User: I'd like to understand which surface of this target a nanobody covers, and then what happens when the nanobody's residues are changed one at a time. The target is the ribonuclease P protein component from Chloroflexota, possibly just one domain of it. These are the two chains.
Target sequence: MSPIRIKKENRLRKTKEFSLVYSKGDSWVNELLVLKAMPNGIQGVTRFGFSVGKRAGNAVVRNTIKRRTREAVRHIPIVDGWDLVFIAKSRANKAKYNQLLSSVHNLLEKASLLNTGTTSQE
Starting nanobody: QVQLVESGGGLVQVGGSLRLSCVVSGSITDSYNMGWYRQAPGKRREMVADITNSGKAYYAGSVKGRFTISRDNAKKTSYLQMNNVKPEDTGVYYCRLIYRRAYWGQGTQVTVSS

The predicted pose of the binder on its target:
Amino acid sequence: MSPIRIKKENRLRKTKEFSLVYSKGDSWVNELLVLKAMPNGIQGVTRFGFSVGKRAGNAVVRNTIKRRTREAVRHIPIVDGWDLVFIAKSRANKAKYNQLLSSVHNLLEKASLLNTGTTSQE
Amino acid sequence: QVQLVESGGGLVQVGGSLRLSCVVSGSITDSYNMGWYRQAPGKRREMVADITNSGKAYYAGSVKGRFTISRDNAKKTSYLQMNNVKPEDTGVYYCRLIYRRAYWGQGTQVTVSS
Repeated sequence: MSPIRIKKENRLRKTKEFSLVYSKGDSWVNELLVLKAMPNGIQGVTRFGFSVGKRAGNAVVRNTIKRRTREAVRHIPIVDGWDLVFIAKSRANKAKYNQLLSSVHNLLEKASLLNTGTTSQE
Repeated sequence: QVQLVESGGGLVQVGGSLRLSCVVSGSITDSYNMGWYRQAPGKRREMVADITNSGKAYYAGSVKGRFTISRDNAKKTSYLQMNNVKPEDTGVYYCRLIYRRAYWGQGTQVTVSS
């Protein structure tokens, strides 16, 4: 599976957009991450936001966790039409990349947002 | 293997009500999300309502307060109750299932007449 480049149109950027997902979205949690997600009504577009709790470390540590989480998300196919916010918990600073990848996959599976493409419609 | 069967479409008078149903056939064992989308001629398909596995419902602004999405997990069925319909609600209504991937039904026509 080739990683998906997260383009400008696939990013949650405005405070209002994040706030809407936080207030209206469903949540899923595991040991490393929280996922908040809701439908956005924009056909063909899924948008991503990334956040890290302040207890995860200083700004350098938090930015590193955010970057690694974003990279993990790029490797997992996700259905279109959703706004997603991934929130890294403090334990994520100790996680190896493969643990982070599994954590992202687990949350998307729980949320029923994976797009594996393994089942033929025909 | 997984298929969606919509029913309940047809002709309805302005101000009237109609209930659409979508049944999932096949084996689905984990959580899934369902929704209703519609398309009028010359327009792109738009979201009408989505309902997540937890039962939380989301609506387009144009239908909020008039339409209600619900689900019956035992029957693997989603319903769209359309009340106080307007001419702009005319279109083909598609059921969408997200279960490991997105699945779409063939659509059911809703026509609102005066």

Model: The nanobody covers a continuous patch made from several parts of the target. At one edge are the target's Lys24 and Asp26. Beside them lie Met38, Pro39 and Gly41, then a greasy area around Val79 and Trp82. The far side is formed by Lys110, Ala111 and Ser112, followed by a loop with Thr116 and Gly117. The patch therefore mixes an acidic spot, hydrophobic side chains and a good deal of exposed backbone that can hydrogen bond.

In the starting design, CDR1 faces Ser112 and its neighbours, CDR2 spans Lys24, Asp26 and Pro39, and CDR3 reaches Val79, Trp82 and the Thr116 loop. Residues are numbered sequentially along each chain, not by an antibody scheme. Every structure and every outcome discussed here comes from computation, not from an experiment, so whether any of these designs really binds is unknown.

User: Let's begin in CDR3, with Tyr103 of the nanobody. What does Tyr103Pro do?

Model: Tyr103Pro is predicted to destabilize the complex severely, so the starting design remains the working design. Tyr103 sits late in CDR3 and has only a glancing contact with the target's Gln121. With proline there, the model finds no dependable placement for the residue. So little contact is at stake that its loss hardly explains the size of the drop. One inference is that proline's rigid backbone disturbs the shape of the loop.

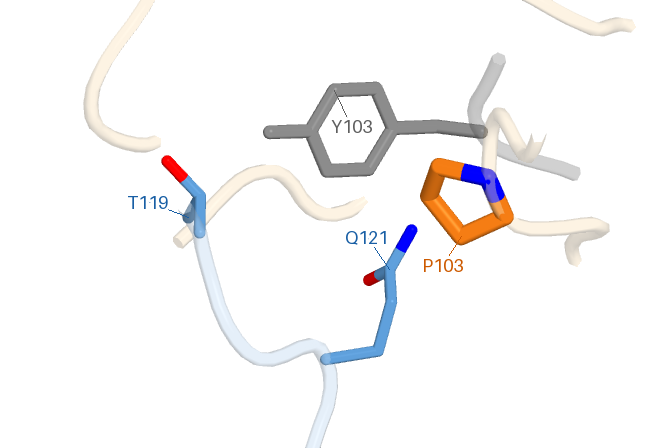
Close-up of Tyr103Pro laid onto the earlier design's pose, with the old side chain gray, the new one orange, and the target's Thr119 and Gln121 blue. Throughout, dashed lines are the polar contacts of just the one model drawn; the text goes by what most predictions agree on, which may be fewer bonds.

User: Next is CDR2, where Thr52 lies close to the target's Asp26 and Trp82. How does Thr52Glu fare?

Model: Thr52Glu far underperforms the working design in silico and is not kept. Thr52 hydrogen bonds to the target's Asp26 and rests against Trp82, so a small side chain serves a polar and a greasy neighbour at once. Glu52 has no reliably modelled contacts to replace these. The likely reason is that a longer side chain, here also bringing a negative charge towards Asp26, suits this spot badly.

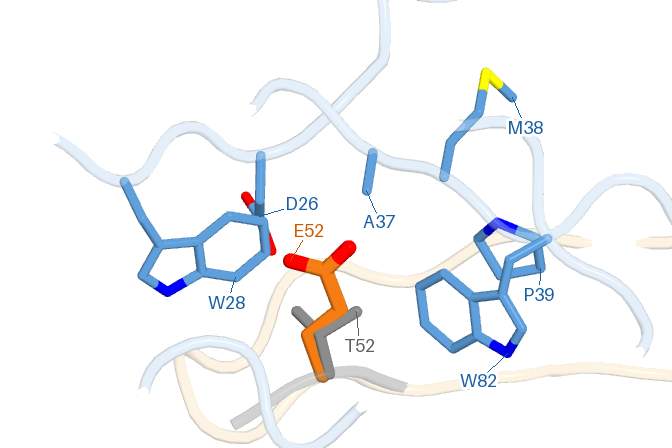
Close-up of Thr52Glu laid onto the earlier design's pose, with the target's Asp26, Trp28, Ala37, Met38, Pro39 and Trp82.

User: Asn33 in CDR1 also touches Trp82. What about Asn33Val?

Model: Asn33Val outperforms the starting design in silico, and it is carried forward into the working design. Asn33 packs against the target's Trp82, and its side chain hydrogen bonds to the backbone of Ala111 and Ser112. Val33 gives up those hydrogen bonds but stays against Trp82. Elsewhere in the nanobody, Met47 now packs on the target's Pro39, and Asn53 gains a hydrogen bond to Ser112. A plausible reading is that a compact hydrophobic side chain suits the face of Trp82 better than a polar amide does, enough to outweigh the lost hydrogen bonds.

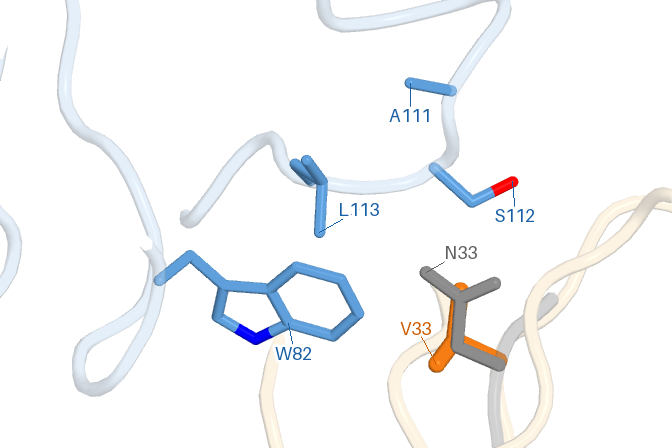
Close-up of Asn33Val, with the target's Trp82, Ala111, Ser112 and Leu113.

User: With Val33 in place, consider Lys56 in CDR2, near the target's Lys24 and Asp26. What is the result of Lys56Ser?

Model: Lys56Ser is computed to be strongly unfavorable, and Lys56 stays. This lysine hydrogen bonds to the backbone of the target's Lys24 and lies along Asp26. Once it is serine, no trustworthy position emerges at the interface. Serine is much shorter and carries no charge, so it probably cannot span the same distance or offer a positive group beside the acidic Asp26.

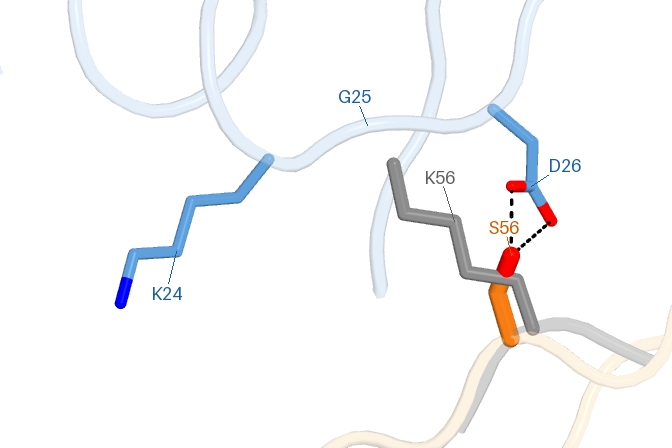
Close-up of Lys56Ser, with the target's Lys24, Gly25 and Asp26.

User: Asn53 is a few residues earlier in the same loop. How does Asn53Asp compare with the working design?

Model: Asn53Asp is predicted to diminish binding greatly, and the working design is unchanged. Asn53 makes two side-chain hydrogen bonds, one to the backbone of the target's Lys110 and one to Ser112. Asp53 is almost the same size, yet the prediction offers no secure set of contacts for it. What aspartate lacks is the neutral amide, which suggests that the amide itself matters here and not merely the room it fills.

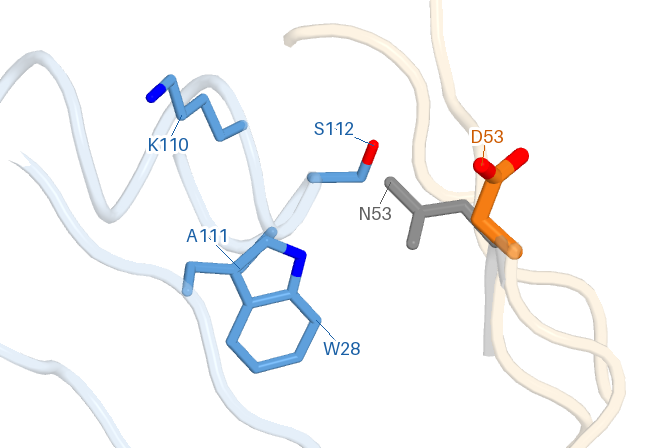
Close-up of Asn53Asp, with the target's Trp28, Lys110, Ala111 and Ser112.

User: Ser54 follows directly. What does Ser54Ala do?

Model: Ser54Ala falls far behind the working design in silico, so Ser54 is retained. Its one listed contact is a hydrogen bond to the target's Asp26. Alanine is close to serine in size but has no hydroxyl and cannot make that bond, and the model cannot place Ala54 with any assurance. The natural inference is that the hydroxyl is needed next to Asp26.

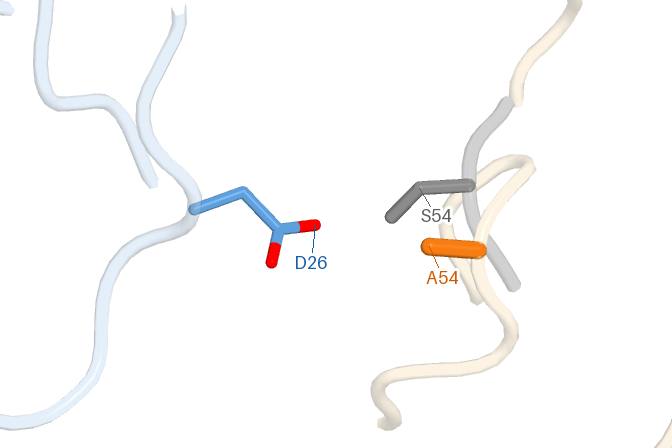
Close-up of Ser54Ala, with the target's Asp26.

User: And at the same position, Ser54Glu, which is polar but larger?

Model: Ser54Glu is also predicted to destabilize the complex severely, and it is set aside. The serine's hydrogen bond to the target's Asp26 is again what is at stake, and Glu54 has no well-defined contacts to offer in exchange. Glutamate is negatively charged, as Asp26 normally is, so repulsion is a reasonable explanation. Being polar is evidently not enough at this position.

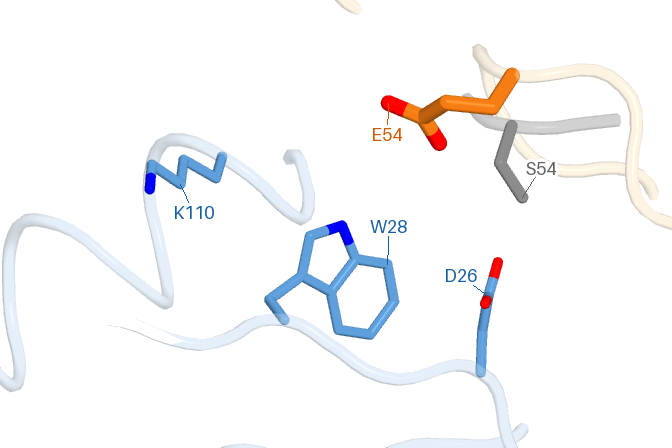
Close-up of Ser54Glu, with the target's Asp26, Trp28 and Lys110.

User: Back to position 53, this time with a greasy side chain. How does Asn53Leu do?

Model: Asn53Leu is computed to be strongly unfavorable, and Asn53 stays in the working design. The asparagine's hydrogen bonds to the Lys110 backbone and to Ser112 of the target have no counterpart in leucine, whose side chain is purely hydrocarbon. No believable arrangement of Leu53 is produced. Leucine and aspartate differ greatly, but neither has the amide, so both results fit the idea that this group is what the site uses.

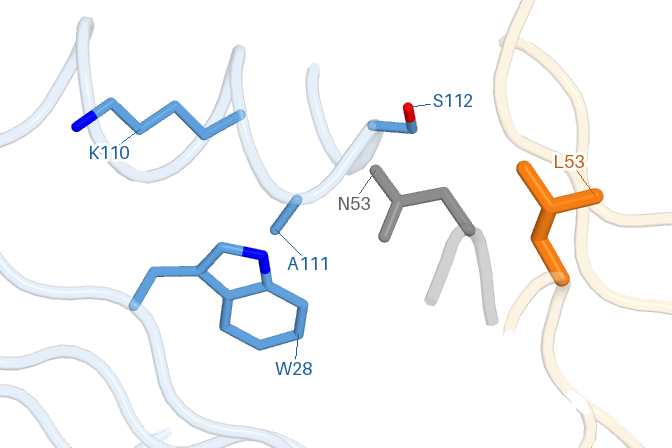
Close-up of Asn53Leu, with the target's Trp28, Lys110, Ala111 and Ser112.

User: Tyr58, at the end of CDR2, lies over the target's Met38 and Pro39. What about Tyr58Gln?

Model: Tyr58Gln is predicted to diminish binding greatly and is not adopted. In the working design, Tyr58 does two jobs. Its side chain hydrogen bonds to the backbone of the target's Lys24 and Asp26, and it packs on Met38 and Pro39. Gln58 is left without a clear position in the model. Glutamine can hydrogen bond, but it has no aromatic ring to lay against the greasy pair, which is the probable weakness.

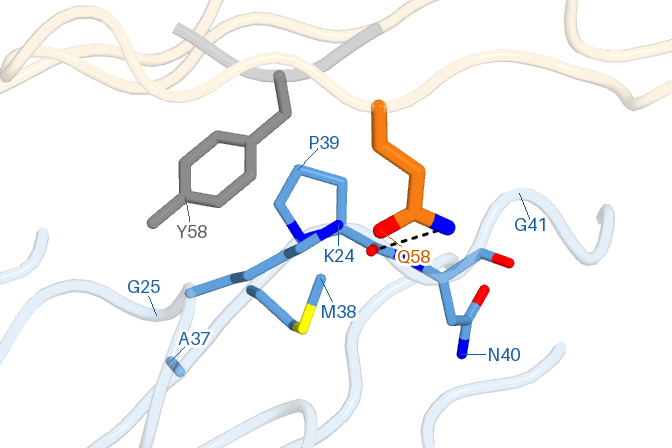
Close-up of Tyr58Gln, with the target's Lys24, Gly25, Ala37, Met38, Pro39, Asn40 and Gly41.

User: Returning to position 52, Thr52Gln is long like glutamate but uncharged. Does that matter?

Model: Thr52Gln still far underperforms the working design in silico, so Thr52 remains. The threonine's hydrogen bond to the target's Asp26 and its packing on Trp82 are not convincingly replaced, because the model does not commit to a position for Gln52. Since glutamine is neutral, charge cannot be the whole story for this site. Extra length is the feature that glutamine and glutamate share, and it may be what the site tolerates poorly.

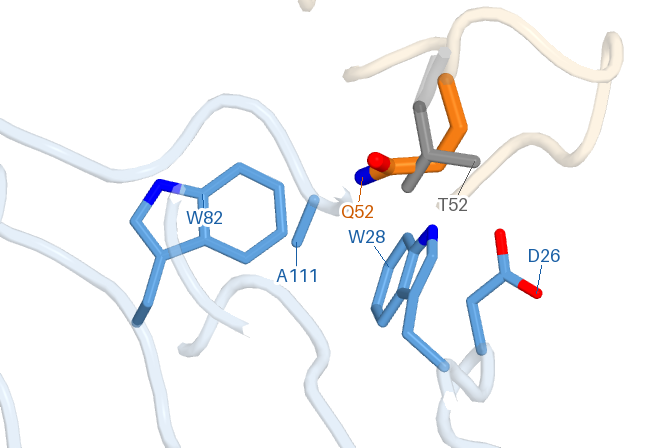
Close-up of Thr52Gln laid onto the earlier design's pose, with the target's Asp26, Trp28, Trp82 and Ala111.

User: In CDR3, Ile98 faces Val79 and Trp82 of the target. How does Ile98Leu compare?

Model: Ile98Leu underperforms the working design in silico, plainly but not drastically, and isoleucine is kept. Both side chains pack on the target's Val79 and Trp82. The leucine version even gains a hydrogen bond elsewhere, from the nanobody's Lys56 to the backbone of the target's Gly25. The contacts therefore do not explain the decline. The two residues are equally greasy and differ only in where they branch, so a subtle difference in fit is possible but not shown.

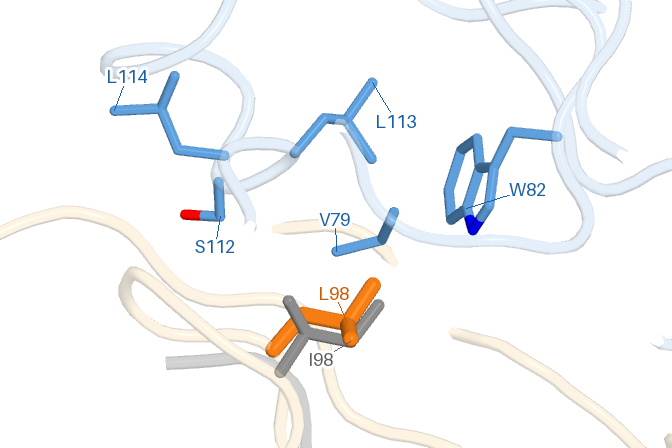
Close-up of Ile98Leu, with the target's Val79, Trp82, Ser112, Leu113 and Leu114.

User: Arg101 reaches the loop around the target's Gly117. What does Arg101Lys do, given that the positive charge is preserved?

Model: Arg101Lys is predicted to destabilize the complex severely, so Arg101 is retained. The contacts give no warning of this. In the working design, Arg101 only grazes a run of target residues from Leu114 to Thr119, and Lys101 is modelled packing on Gly117. On paper that is no loss, so the drop goes unexplained. The result does suggest that a positive charge alone does not make lysine an adequate stand-in for arginine.

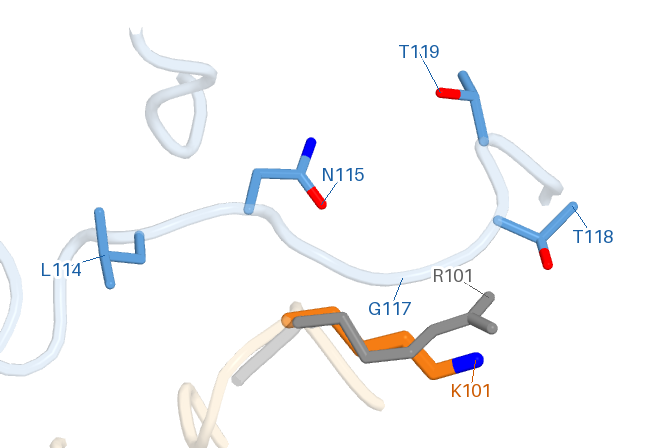
Close-up of Arg101Lys, with the target's Leu114, Asn115, Gly117, Thr118 and Thr119.

User: Position 58 again, now with a long, charged side chain. What happens with Tyr58Arg?

Model: Tyr58Arg is computed to be strongly unfavorable, and the tyrosine stays. The interactions at risk are the hydrogen bonds to the backbone of the target's Lys24 and Asp26 and the packing on Met38 and Pro39. Arg58 does not settle into any credible contact. Like glutamine, arginine is polar and has no aromatic ring, so it probably makes a poor cover for Met38 and Pro39.

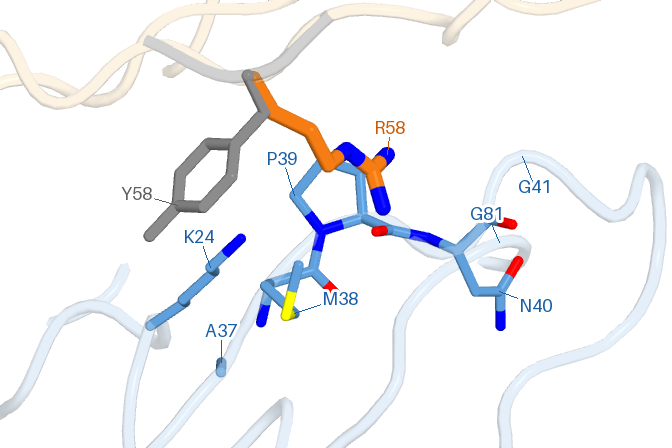
Close-up of Tyr58Arg laid onto the earlier design's pose, with the target's Lys24, Ala37, Met38, Pro39, Asn40, Gly41 and Gly81.

User: What about Lys56Thr, another short residue at position 56?

Model: Lys56Thr far underperforms the working design in silico and is dropped. The lysine's hydrogen bond to the Lys24 backbone and its contact with Asp26, both on the target, are left without a dependable substitute. Threonine, like serine, is short and uncharged. The two results together support the inference that this position needs lysine's reach, its charge, or both.

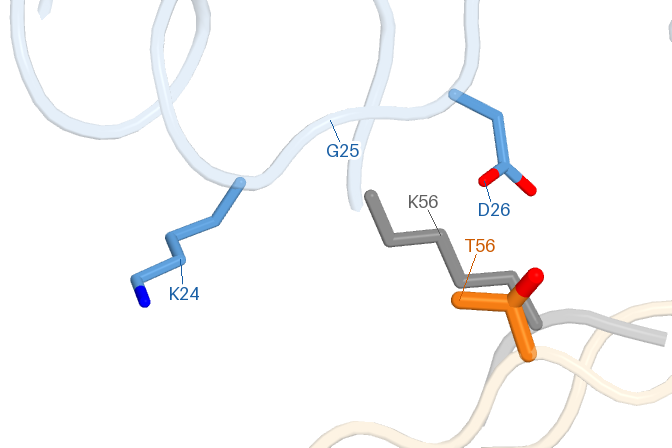
Close-up of Lys56Thr, with the target's Lys24, Gly25 and Asp26.

User: Ser31 in CDR1 sits by the target's Ser112. How does Ser31Asn do?

Model: Ser31Asn outperforms the working design in silico, so it joins Asn33Val in the new working design. Ser31 bonds to the target's Ser112 twice, once through its backbone and once through its side chain. Asn31 keeps the backbone bond, and its side chain now hydrogen bonds to the backbone of Glu109 instead. Around it, the backbone of the nanobody's Ile98 gains a hydrogen bond to Ser112, while Asn53 loses its own bond to that residue. The likely benefit is that the longer amide reaches a part of the target that serine does not.

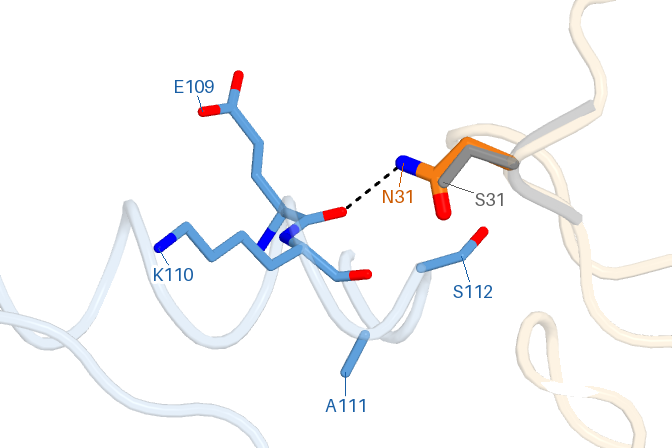
Close-up of Ser31Asn, with the target's Glu109, Lys110, Ala111 and Ser112.

User: With Asn31 and Val33 both present, how does Tyr58Ile fare? It is greasy but not aromatic.

Model: Tyr58Ile is predicted to diminish binding greatly, and the working design keeps Tyr58. Isoleucine could in principle suit the target's Met38 and Pro39, but it cannot make the side-chain hydrogen bonds to the backbone of Lys24 and Asp26. The model gives Ile58 no firm footing. Greasiness alone therefore seems insufficient here, just as polarity alone does.

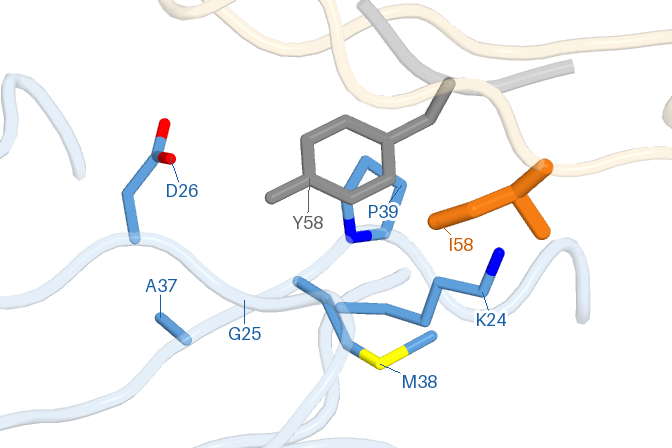
Close-up of Tyr58Ile, with the target's Lys24, Gly25, Asp26, Ala37, Met38 and Pro39.

User: Ile98Leu was tried before Asn31 was present. What does the same substitution do in the current design?

Model: Ile98Leu is now computed to be neutral, neither better nor worse to any meaningful degree, and Ile98 is kept. In this setting, Ile98 packs on the target's Val79, Trp82 and Leu113, and its backbone hydrogen bonds to Ser112. Leu98 preserves all of this except the packing on Leu113. With similar size and greasiness, a near tie is unsurprising, though the contacts do not reveal why leucine did worse in the earlier background.

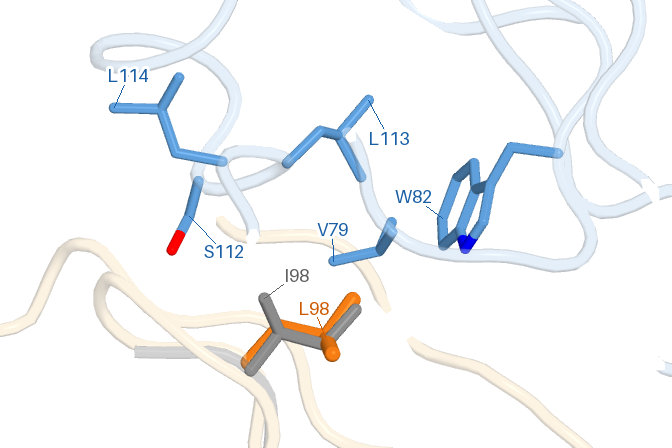
Close-up of Ile98Leu, with the target's Val79, Trp82, Ser112, Leu113 and Leu114.

User: What if position 58 keeps an aromatic ring but a larger one, as in Tyr58Trp?

Model: Tyr58Trp performs about as well as the working design in silico, so it is not carried forward. Trp58 still hydrogen bonds to the backbone of the target's Lys24, though no longer to that of Asp26. It packs on Met38 and Pro39 as tyrosine does, and also on Gly25, Asp26 and Trp82. Nearby, the nanobody's Thr52 gains packing on Trp28, while Met47 loses Gly41. Tryptophan combines an aromatic ring with a polar group, which may be why it holds its own.

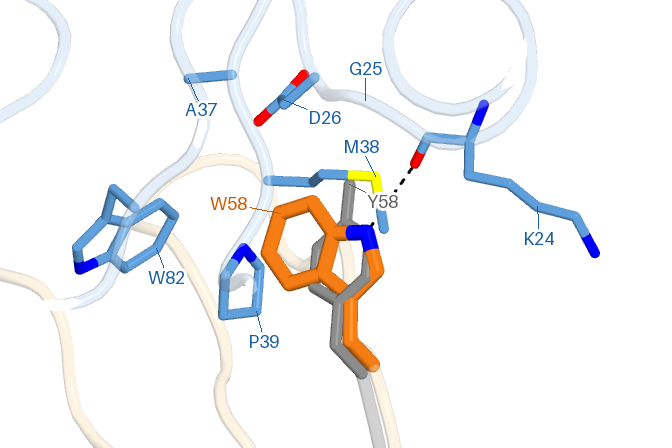
Close-up of Tyr58Trp, with the target's Lys24, Gly25, Asp26, Ala37, Met38, Pro39 and Trp82.

User: And Ile98Thr, which has a branched shape like isoleucine but is more polar?

Model: Ile98Thr is predicted to destabilize the complex severely, and Ile98 stays. The isoleucine packs on the target's Val79, Trp82 and Leu113, a distinctly greasy setting, and its backbone bonds to Ser112. Thr98 has no contacts that the model can define with any certainty. Threonine is smaller and carries a hydroxyl, so it likely fills this hydrophobic site poorly.

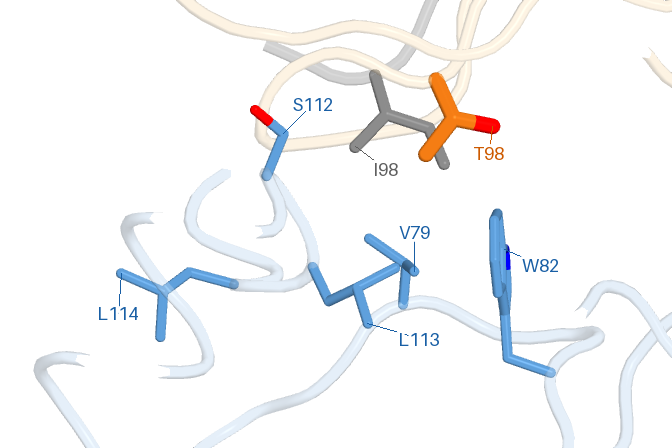
Close-up of Ile98Thr, with the target's Val79, Trp82, Ser112, Leu113 and Leu114.

User: Which design is best overall, and what does it teach about this target?

Model: The best design is the starting nanobody with two substitutions, Asn33Val and Ser31Asn. Each is computed to be favorable when it is added, and together they far outperform the starting design in silico.
Best design: QVQLVESGGGLVQVGGSLRLSCVVSGSITDNYVMGWYRQAPGKRREMVADITNSGKAYYAGSVKGRFTISRDNAKKTSYLQMNNVKPEDTGVYYCRLIYRRAYWGQGTQVTVSS

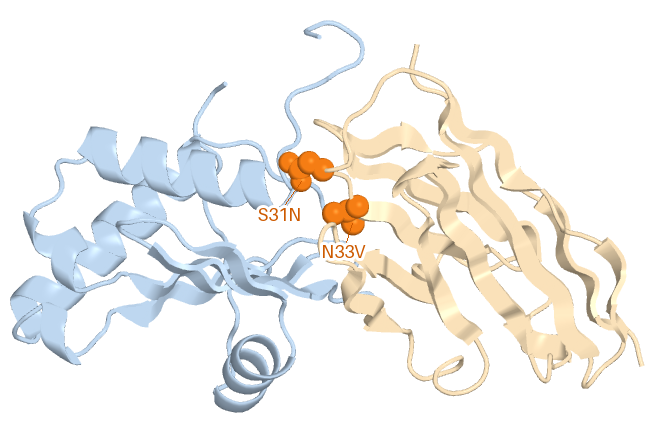
The whole final complex, with the target pale blue, the nanobody pale orange, and the side chains that differ from the start shown as orange spheres.

The predictions favor a binder that matches each part of the patch with its own chemistry. Beside the target's Asp26, they favor a short hydroxyl side chain at positions 52 and 54: threonine and serine hold there, while glutamate fails at both, glutamine fails at 52 and alanine fails at 54. Lysine at 56 belongs at the same edge, where short, uncharged replacements do badly.

Over Met38 and Pro39, position 58 calls for an aromatic ring that also carries a polar group. Tyrosine and tryptophan are nearly equivalent, whereas glutamine, arginine and isoleucine each lack part of that combination. Against Trp82, the predictions favor valine over asparagine at 33 and a good-sized hydrophobic residue at 98. Isoleucine is the safer choice at 98, since leucine trails in one background and ties in the other, and threonine should be avoided.

Along the stretch from Glu109 to Ser112, amide side chains do well. Asparagine is favored over serine at 31, and at 53 it should not give way to aspartate or leucine. In CDR3, arginine at 101 is preferred to lysine and proline at 103 is best avoided, though the contacts explain neither result well. Met47, Asp50 and Arg100 also touch the target, but no replacement was tried at any of them, so their importance remains open.